# Reshaping a minibinder against a PqqD family protein

Our target was a PqqD family protein from unclassified Theionarchaea.

Target sequence: MYEKKPVKNKNTISRKIEDETLVLDLQTKQYHILNETAGKIWELSDGEHTVAEIAEEICKEFDASVDVVKEDVLHTLEGLSKVGVIVME

Starting minibinder, 92 residues: QKKKKYSRPDEFWVTFSEKDIEVIREMGDGGKASKEEIKKMKAYFKKKGVDLDSVSDEELKKDFRILKKFANALSKVPPEKYEKVIDEVAKQ

Predicted complex (target, then binder):
Amino acid sequence: MYEKKPVKNKNTISRKIEDETLVLDLQTKQYHILNETAGKIWELSDGEHTVAEIAEEICKEFDASVDVVKEDVLHTLEGLSKVGVIVME
Amino acid sequence: QKKKKYSRPDEFWVTFSEKDIEVIREMGDGGKASKEEIKKMKAYFKKKGVDLDSVSDEELKKDFRILKKFANALSKVPPEKYEKVIDEVAKQ
Repeated sequence: MYEKKPVKNKNTISRKIEDETLVLDLQTKQYHILNETAGKIWELSDGEHTVAEIAEEICKEFDASVDVVKEDVLHTLEGLSKVGVIVME
Repeated sequence: QKKKKYSRPDEFWVTFSEKDIEVIREMGDGGKASKEEIKKMKAYFKKKGVDLDSVSDEELKKDFRILKKFANALSKVPPEKYEKVIDEVAKQ
């Protein structure tokens, strides 16, 4: 689970706007608005970071324990995968 | 180093369908939304299973303005231009 490397679906376009991230799904035409921490998870979902590594990067920037962040990252990626914008590899 | 306050990532994450975006585009002329329009939108989306009650009116006004701006701009161009248009609109 924590060793998987999430990657953004190629059919998405995204942009950070202030502290939020807008994700456009070109296939479903859905718009997703992600808060700053979810946006960081999204940004790091480049196929080069494991779930564990994403959690570590977030802990460098945000005041939270790595155990809490790992669970939140995994839960968020599972939700993003369910709506079709992330592929878990 | 001073770390930012951690907000859980699913504390604020909202998904809008194509039909939801059409409703947003038709409401709030000129990107300005009244308190009555915000209440109507919250009720409309709640019926569709999208709970916006936990989001402040200030954040919703910002998000609806952003969504309306991008959706209007994208409605005028083919998909192969979306990335360029999104970049241009994001800088405004």

Every binding outcome here was judged from the interface of a predicted structure, and nothing was measured.

## 1. p.Lys62Asn

We began with p.Lys62Asn in the binder's third helix, and predicted binding was unchanged. The lysine had formed salt bridges with target Glu18 and Asp19, whereas asparagine made just a hydrogen bond to Glu18. Perhaps those bridges were dispensable, or perhaps new contacts elsewhere, including binder Trp13 against target Val83, compensated. The starting design remained our reference, the best design so far.

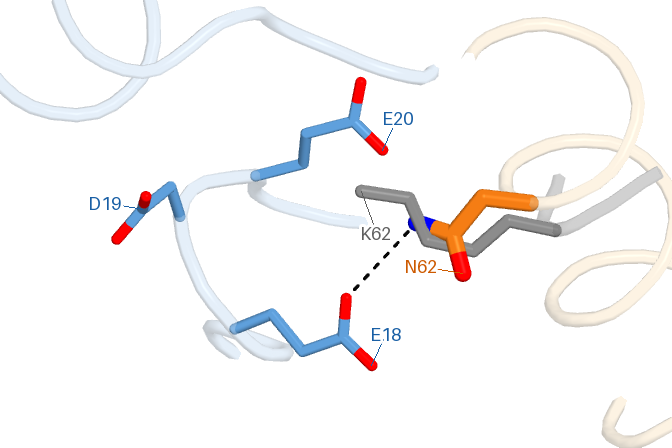
Binder p.Lys62Asn, with the old side chain in gray, the new in orange, and target Glu18, Asp19 and Glu20 in blue. Only one of the repeated predictions is pictured each time, with dashes for its possible hydrogen bonds; the text counts only contacts that most of the models share.

## 2. p.Ser7Lys

With p.Ser7Lys, in the binder's N-terminal loop, predicted binding improved. Both residues hydrogen-bonded to target Thr37 through their backbone, so the contacts did not explain the gain, although an extra positive charge may have suited the site's many acidic residues. This variant became the reference.

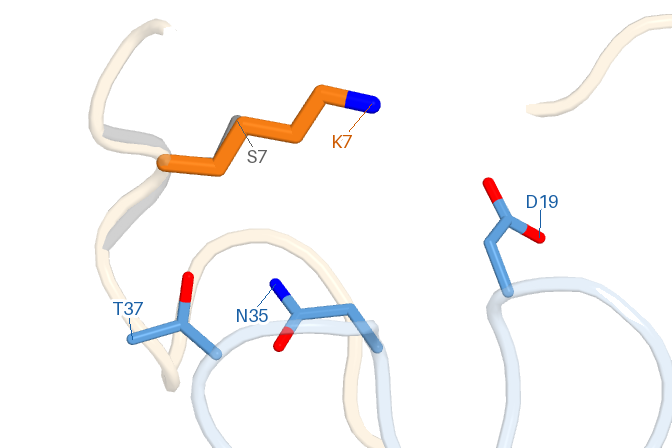
Binder p.Ser7Lys with target Asp19, Asn35 and Thr37.

## 3. p.Leu74Ile

In the third helix, p.Leu74Ile left predicted binding unchanged. Leucine had only grazed target Leu24 and Tyr31, while isoleucine settled against Tyr31. That closer fit brought no evident advantage, and the reference kept its leucine.

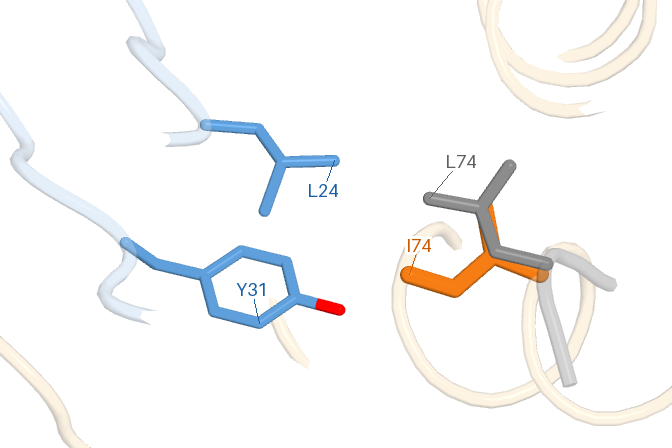
Binder p.Leu74Ile with target Leu24 and Tyr31.

## 4. p.Phe16Tyr, p.Phe70Trp and p.Ile86Glu

This variant combined p.Phe16Tyr in the binder's strand, p.Phe70Trp in its third helix and p.Ile86Glu in its fourth. Predicted binding was essentially unchanged. Tyrosine preserved the backbone bond to target Tyr31 and the packing against Ile33. Tryptophan stayed on target Leu22 but exchanged Ile17 for Ile13 and Arg15.

Glutamate replaced the isoleucine's packing against target Ile13 and Arg15 with a salt bridge to Arg15, while binder Asp87 lost its own bridge to that arginine. These trades may have cancelled out, and none was kept.

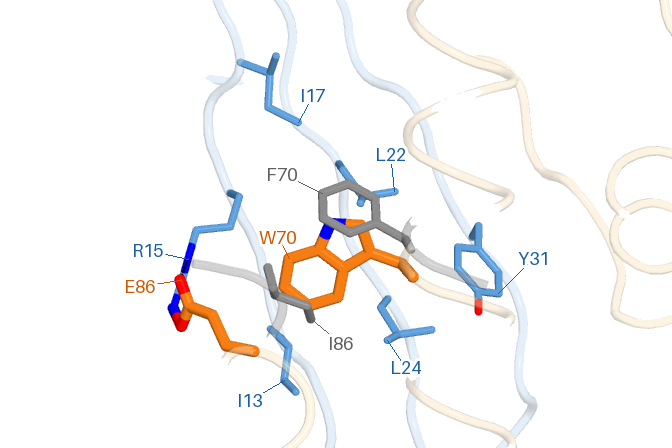
Binder p.Phe70Trp and p.Ile86Glu with target Ile13, Arg15, Ile17 and Leu22.

## 5. p.Val14Gln

The strand mutation p.Val14Gln improved predicted binding and joined Lys7 in the reference. Position 14 paired backbone to backbone with target Ile33 both before and after. Nearby, binder Phe16 gained packing against target Tyr31, while farther off binder Ala90 left target Arg15. Since glutamine added no contact of its own, its benefit was probably indirect.

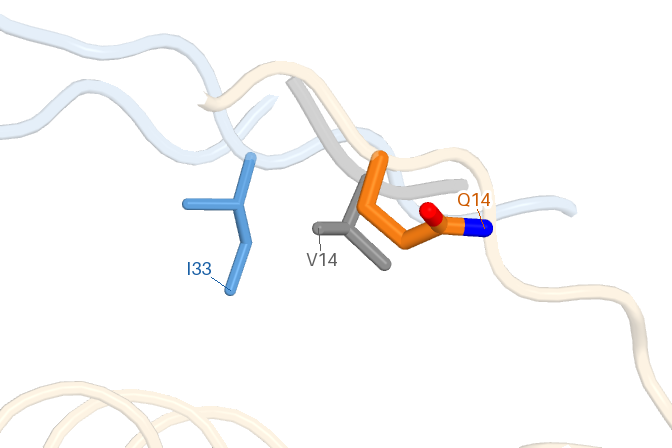
Binder p.Val14Gln with target Ile33.

## 6. p.Lys3Tyr

Back in the N-terminal loop, p.Lys3Tyr reduced predicted binding. Lysine had lain along target Lys60 through Asp63 and hydrogen-bonded to the backbone of Cys59. Tyrosine reached only Phe62 and Asp63 of that stretch, and binder Phe16 also lost its packing on target Tyr31. In this position of the loop, a long, flexible side chain seemed to fit better than a ring. The reference stood.

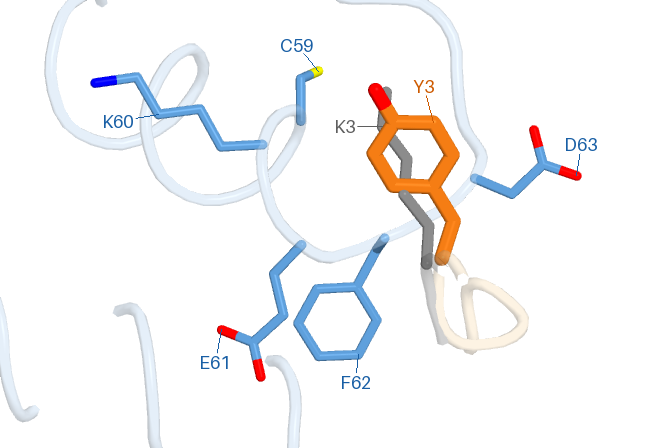
Binder p.Lys3Tyr with target Cys59 through Asp63.

## 7. p.Lys4Gln, p.Asp10Tyr and p.Tyr82Arg

When the loop mutations p.Lys4Gln and p.Asp10Tyr came with p.Tyr82Arg in the fourth helix, predicted binding was sharply reduced. Glutamine kept the backbone pairing with target Glu61 and Asp63 but, being neutral, lost the salt bridges to Glu36 and Glu61. Arginine found no lasting partner where tyrosine had covered target Leu24 and Leu26.

Meanwhile, binder position 10 went from brushing target His75 to engaging Asn35, and binder Trp13 came away from target Leu34, Gly79 and Leu80. Any of these changes could have contributed, and all three mutations were dropped.

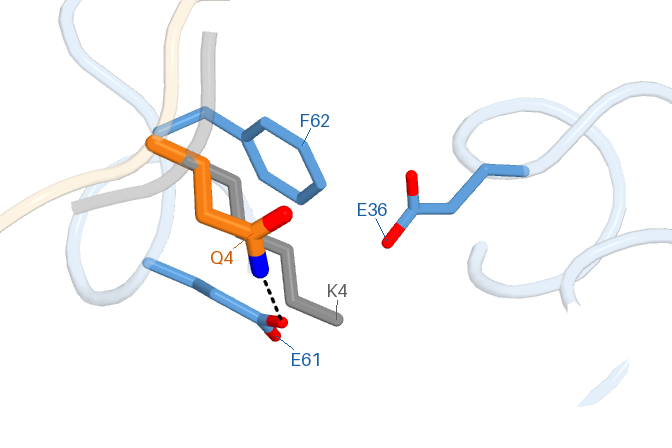
Binder p.Lys4Gln with target Glu36, Glu61 and Phe62.

## 8. p.Gln14Ile

With p.Gln14Ile, predicted binding was reduced, so glutamine stayed. The backbone bond to target Ile33 survived, leaving no contact change to blame. Valine and isoleucine are both hydrophobic and beta-branched, and both fared worse than glutamine, which suggested that this strand position preferred a polar side chain or less bulk near the backbone.

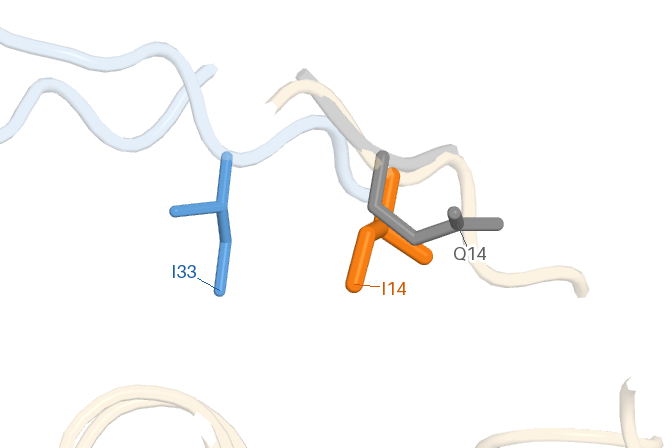
Binder p.Gln14Ile with target Ile33.

## 9. p.Asp10Tyr

Tried by itself, p.Asp10Tyr reduced predicted binding and was set aside. Aspartate had hardly touched target His75, whereas tyrosine packed against target Asn35 and bonded to it through the backbone. So why the loss? Binder Trp13 again left target Leu34, Gly79 and Leu80, and binder Glu11 moved onto the two leucines. A charged side chain was probably a poor substitute for a broad indole ring on that hydrophobic patch.

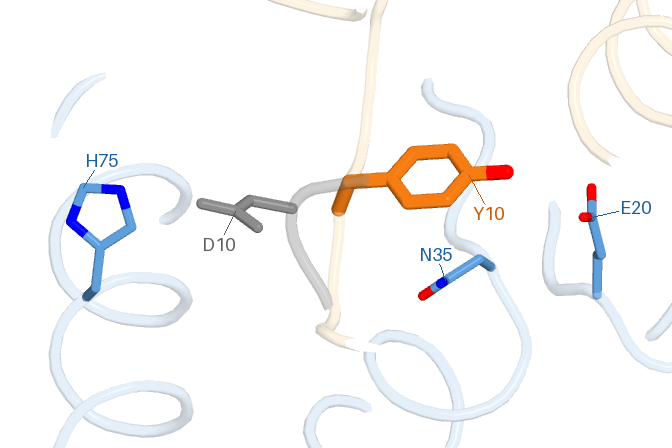
Binder p.Asp10Tyr with target Glu20, Asn35 and His75.

## 10. p.Lys62His

The third-helix mutation p.Lys62His reduced predicted binding, and lysine was retained. In this reference it bridged to target Glu18, Asp19 and Glu20, while histidine, mostly neutral, only hydrogen-bonded to Glu18. Yet asparagine had made that same bond earlier at no cost, so lost charge could not be the whole story. Histidine's shape may have mattered, or the lysine may have counted for more once it also reached target Glu20.

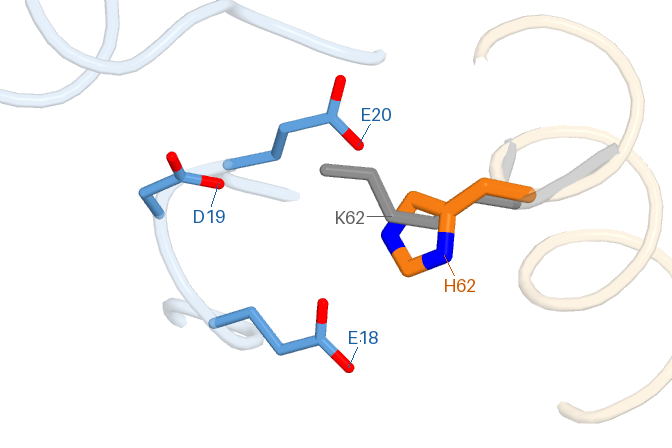
Binder p.Lys62His with target Glu18, Asp19 and Glu20.

## 11. p.Trp13His, p.Phe16Met and p.Lys62Asn

Together, p.Trp13His and p.Phe16Met in the strand and p.Lys62Asn in the third helix reduced predicted binding. The smaller, more polar histidine merely skimmed target Ile33 and Leu34, where tryptophan had covered Leu34, Gly79 and Leu80. Methionine held the backbone bond to target Tyr31 but lost the ring's packing on Tyr31 and Ile33, and asparagine gave up the salt bridges to the target's acidic loop.

Lost aromatic packing was a plausible cause, though the three effects could not be separated. The reference did not change.

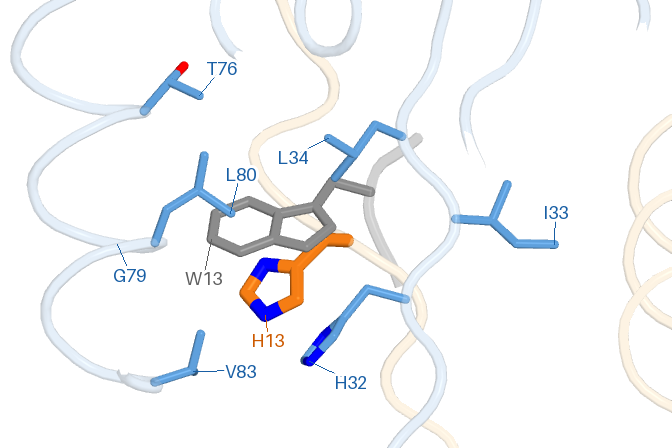
Binder p.Trp13His with target Ile33, Leu34, Gly79, Leu80 and Val83.

## 12. p.Lys3Tyr, p.Tyr6Val and p.Arg8His

Three loop mutations, p.Lys3Tyr, p.Tyr6Val and p.Arg8His, came as a set, and predicted binding improved. The loop shifted its register. Binder Tyr3 left the lysine's old site and took over the pocket Tyr6 had filled, packing among target Thr37, Ile58, Phe62, Ala64 and Val69 and hydrogen-bonding to Asp72. Binder Val6 now rested on target Asn35.

Binder His8 had no steady contact, but neighbours inherited the arginine's roles: the Lys4 backbone bonded to target Asn35, and binder Lys5 bridged to target Asp72. In return, binder Lys4 let go of target Glu36 and Glu61.

Alone, p.Lys3Tyr had been unfavourable, so its effect depended on its companions, plausibly because removing Tyr6 vacated the pocket. All three mutations entered the reference.

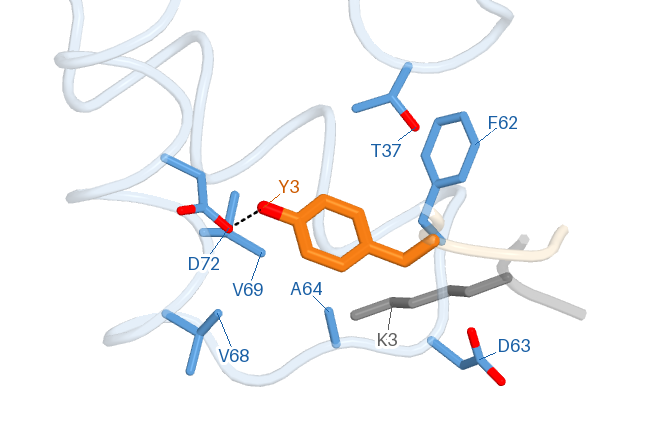
Binder p.Lys3Tyr, with the old binder overlaid on the new pose, beside target Thr37, Phe62, Ala64, Val69 and Asp72.

## 13. p.Lys2Arg, p.Lys7Tyr and p.Phe16Leu

Combining p.Lys2Arg and p.Lys7Tyr in the loop with p.Phe16Leu in the strand greatly reduced predicted binding. Position 2 stayed at the fringe, near target Phe62. Binder Lys7 had by now formed a salt bridge with target Glu20, which tyrosine exchanged for a glancing touch on target Thr76. Leucine kept the backbone bond to target Tyr31 but no longer packed on Ile33.

Binder Lys4 and Val6 also slipped off target Asn35. No single mutation could be held responsible, and the variant was discarded.

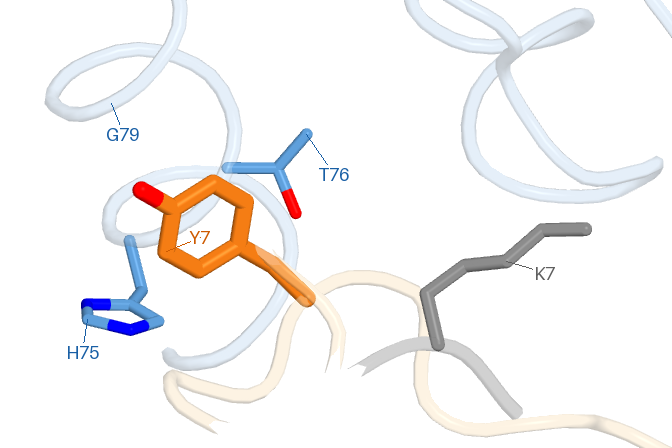
Binder p.Lys7Tyr, with the old binder overlaid on the new pose, beside target His75, Thr76 and Gly79.

## 14. p.Leu67Phe

After p.Leu67Phe in the third helix, predicted binding was strongly reduced. Phenylalanine kept leucine's contacts with target Tyr31 and Ile33 and even added Leu22. However, binder Lys4 and Val6 lost target Asn35, and binder Lys7 lost target Glu20. The larger ring may have altered how the whole binder sat, and the reference kept Leu67.

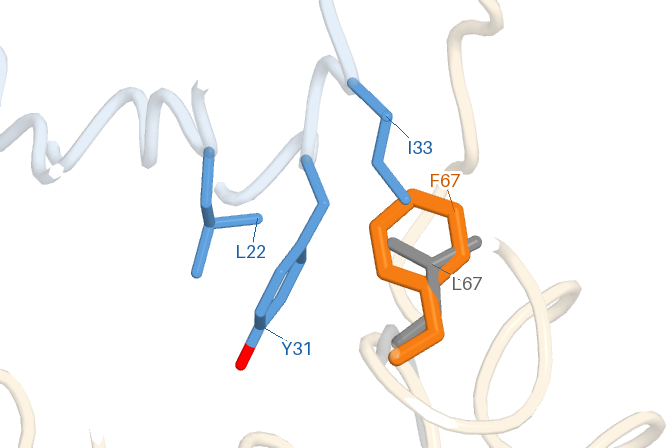
Binder p.Leu67Phe with target Leu22, Tyr31 and Ile33.

## 15. p.Phe12Val

Just before the strand, p.Phe12Val caused a large reduction in predicted binding and was not kept. Phenylalanine had spread across target Asn35, Thr37, Ala38 and Asp72. Valine preserved the backbone bond to Asn35 but fell short of Thr37 and Asp72, and the binder's Lys4, Val6 and Lys7 contacts were lost again. The ring probably both covered this surface and steadied the loop.

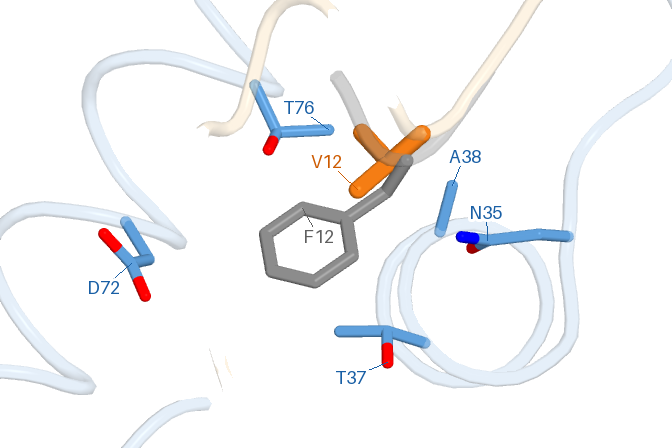
Binder p.Phe12Val with target Asn35, Thr37, Ala38 and Asp72.

## 16. p.Thr15Ser

The strand mutation p.Thr15Ser reduced predicted binding. Serine still hydrogen-bonded to target His32, but lacked threonine's packing against target Gln30 and His32, and the same three loop contacts disappeared. Threonine's methyl group apparently mattered alongside its hydroxyl, and threonine stayed in the reference.

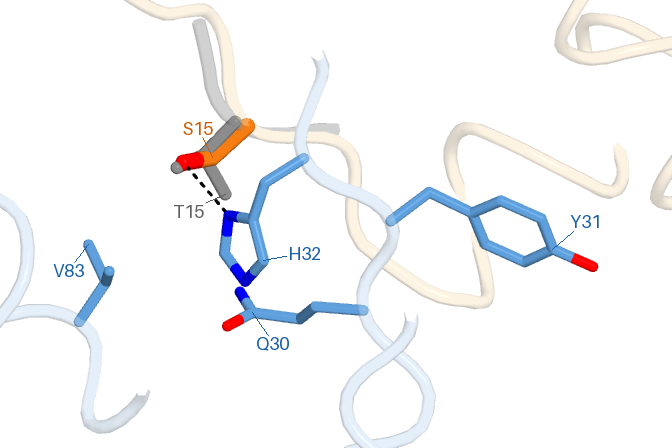
Binder p.Thr15Ser with target Gln30, Tyr31 and His32.

## 17. p.Ala90Phe

Near the end of the fourth helix, p.Ala90Phe left predicted binding much reduced. The ring packed against target Ile17, which alanine had scarcely reached. Elsewhere, despite some new contacts, binder Val6, Glu11 and Trp13 lost target Asn35, His75 and Val83, respectively. Accommodating the bulk seemed to disturb distant parts of the interface, and alanine was retained.

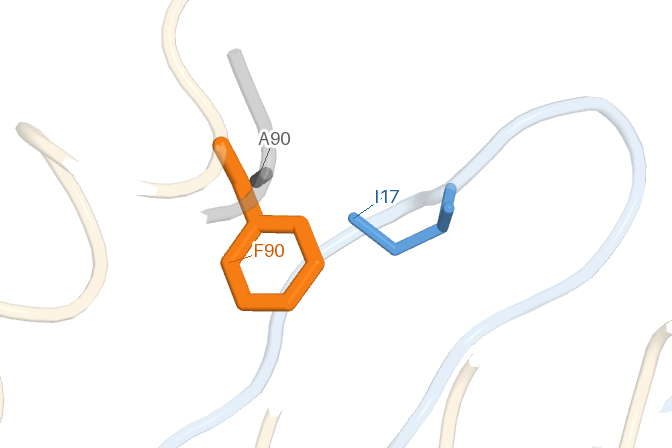
Binder p.Ala90Phe with target Ile17.

## 18. p.Glu18Trp

In the binder's first helix, p.Glu18Trp reduced predicted binding steeply. Glutamate had simply leaned on target Lys29. Tryptophan contacted target Leu24, Lys29, Gln30 and Tyr31 and added hydrogen bonds to the Lys29 backbone. But binder Lys4 and Val6 left target Asn35, and binder Lys5 lost its bridge to target Asp72. The local gains apparently came at the expense of the overall fit, and the reference held.

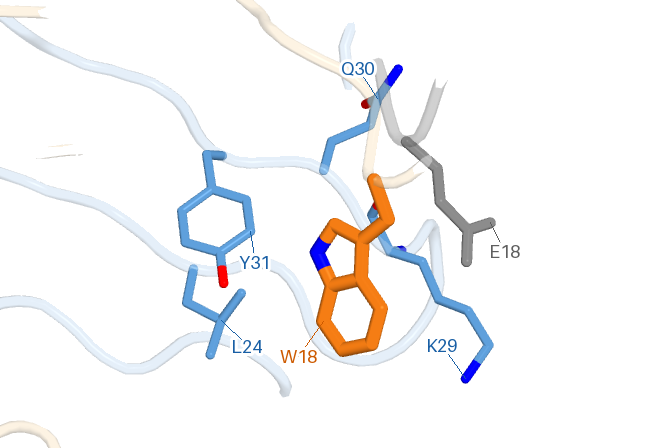
Binder p.Glu18Trp with target Leu24, Lys29, Gln30 and Tyr31.

## 19. p.Ala71Leu

With p.Ala71Leu in the third helix, predicted binding was severely reduced, and the mutation was dropped. Alanine had sat against target Tyr31. The variant could not be placed reliably on the target, so we had no new contacts to read, and a lack of room for leucine remained only a guess.

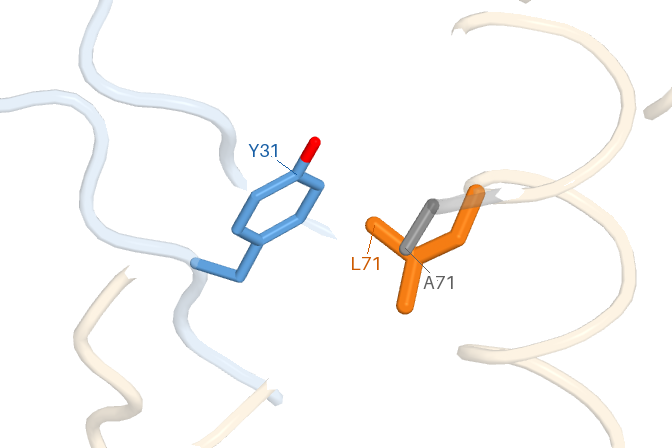
Binder p.Ala71Leu with target Tyr31.

## What this target wanted from a binder

The best design overall was variant 12, which carried p.Lys3Tyr, p.Tyr6Val, p.Ser7Lys, p.Arg8His and p.Val14Gln. Its predicted binding was greatly improved over the start, and its interface was modelled with confidence.

Final sequence: QKYKKVKHPDEFWQTFSEKDIEVIREMGDGGKASKEEIKKMKAYFKKKGVDLDSVSDEELKKDFRILKKFANALSKVPPEKYEKVIDEVAKQ

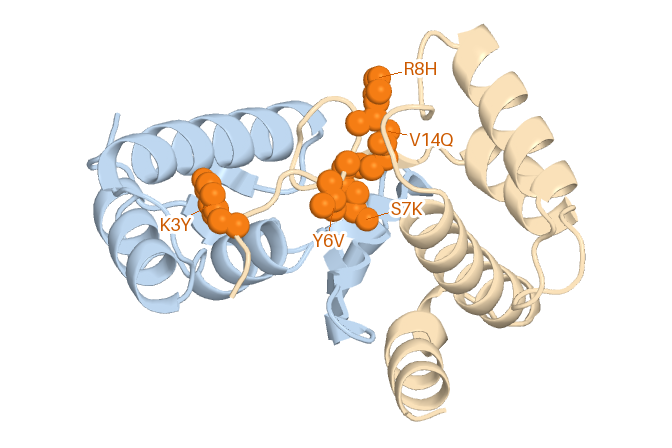
The final complex, with the target in pale blue, the binder in pale orange and side chains that differ from the start as orange spheres.

The predictions favoured a binder whose backbone at positions 12, 14 and 16 paired with target Asn35, Ile33 and Tyr31. Along that binder segment they preferred aromatic rings at 12 and 16, glutamine at 14, threonine at 15, and tryptophan at 13 to cover the target's hydrophobic patch around Leu34 and Leu80.

In the N-terminal loop, they favoured a tyrosine in the pocket by target Phe62 and Asp72, supplied from position 3 in the best design, with binder Lys5 and Lys7 meeting target Asp72 and Glu20. In the helices, they favoured modestly sized Leu67 and Ala71 against target Tyr31, and lysine over histidine at 62, facing the target's acidic loop. Binder Phe70 and Tyr82 supplied packing around target Leu22 and Leu24.

The changes to avoid, by these predictions, were shrinking binder Phe12, displacing Trp13, and adding bulk at binder positions 18, 67, 71 or 90. Larger side chains often won local contacts while the N-terminal loop lost its own, so each mutation had to be judged across the whole interface.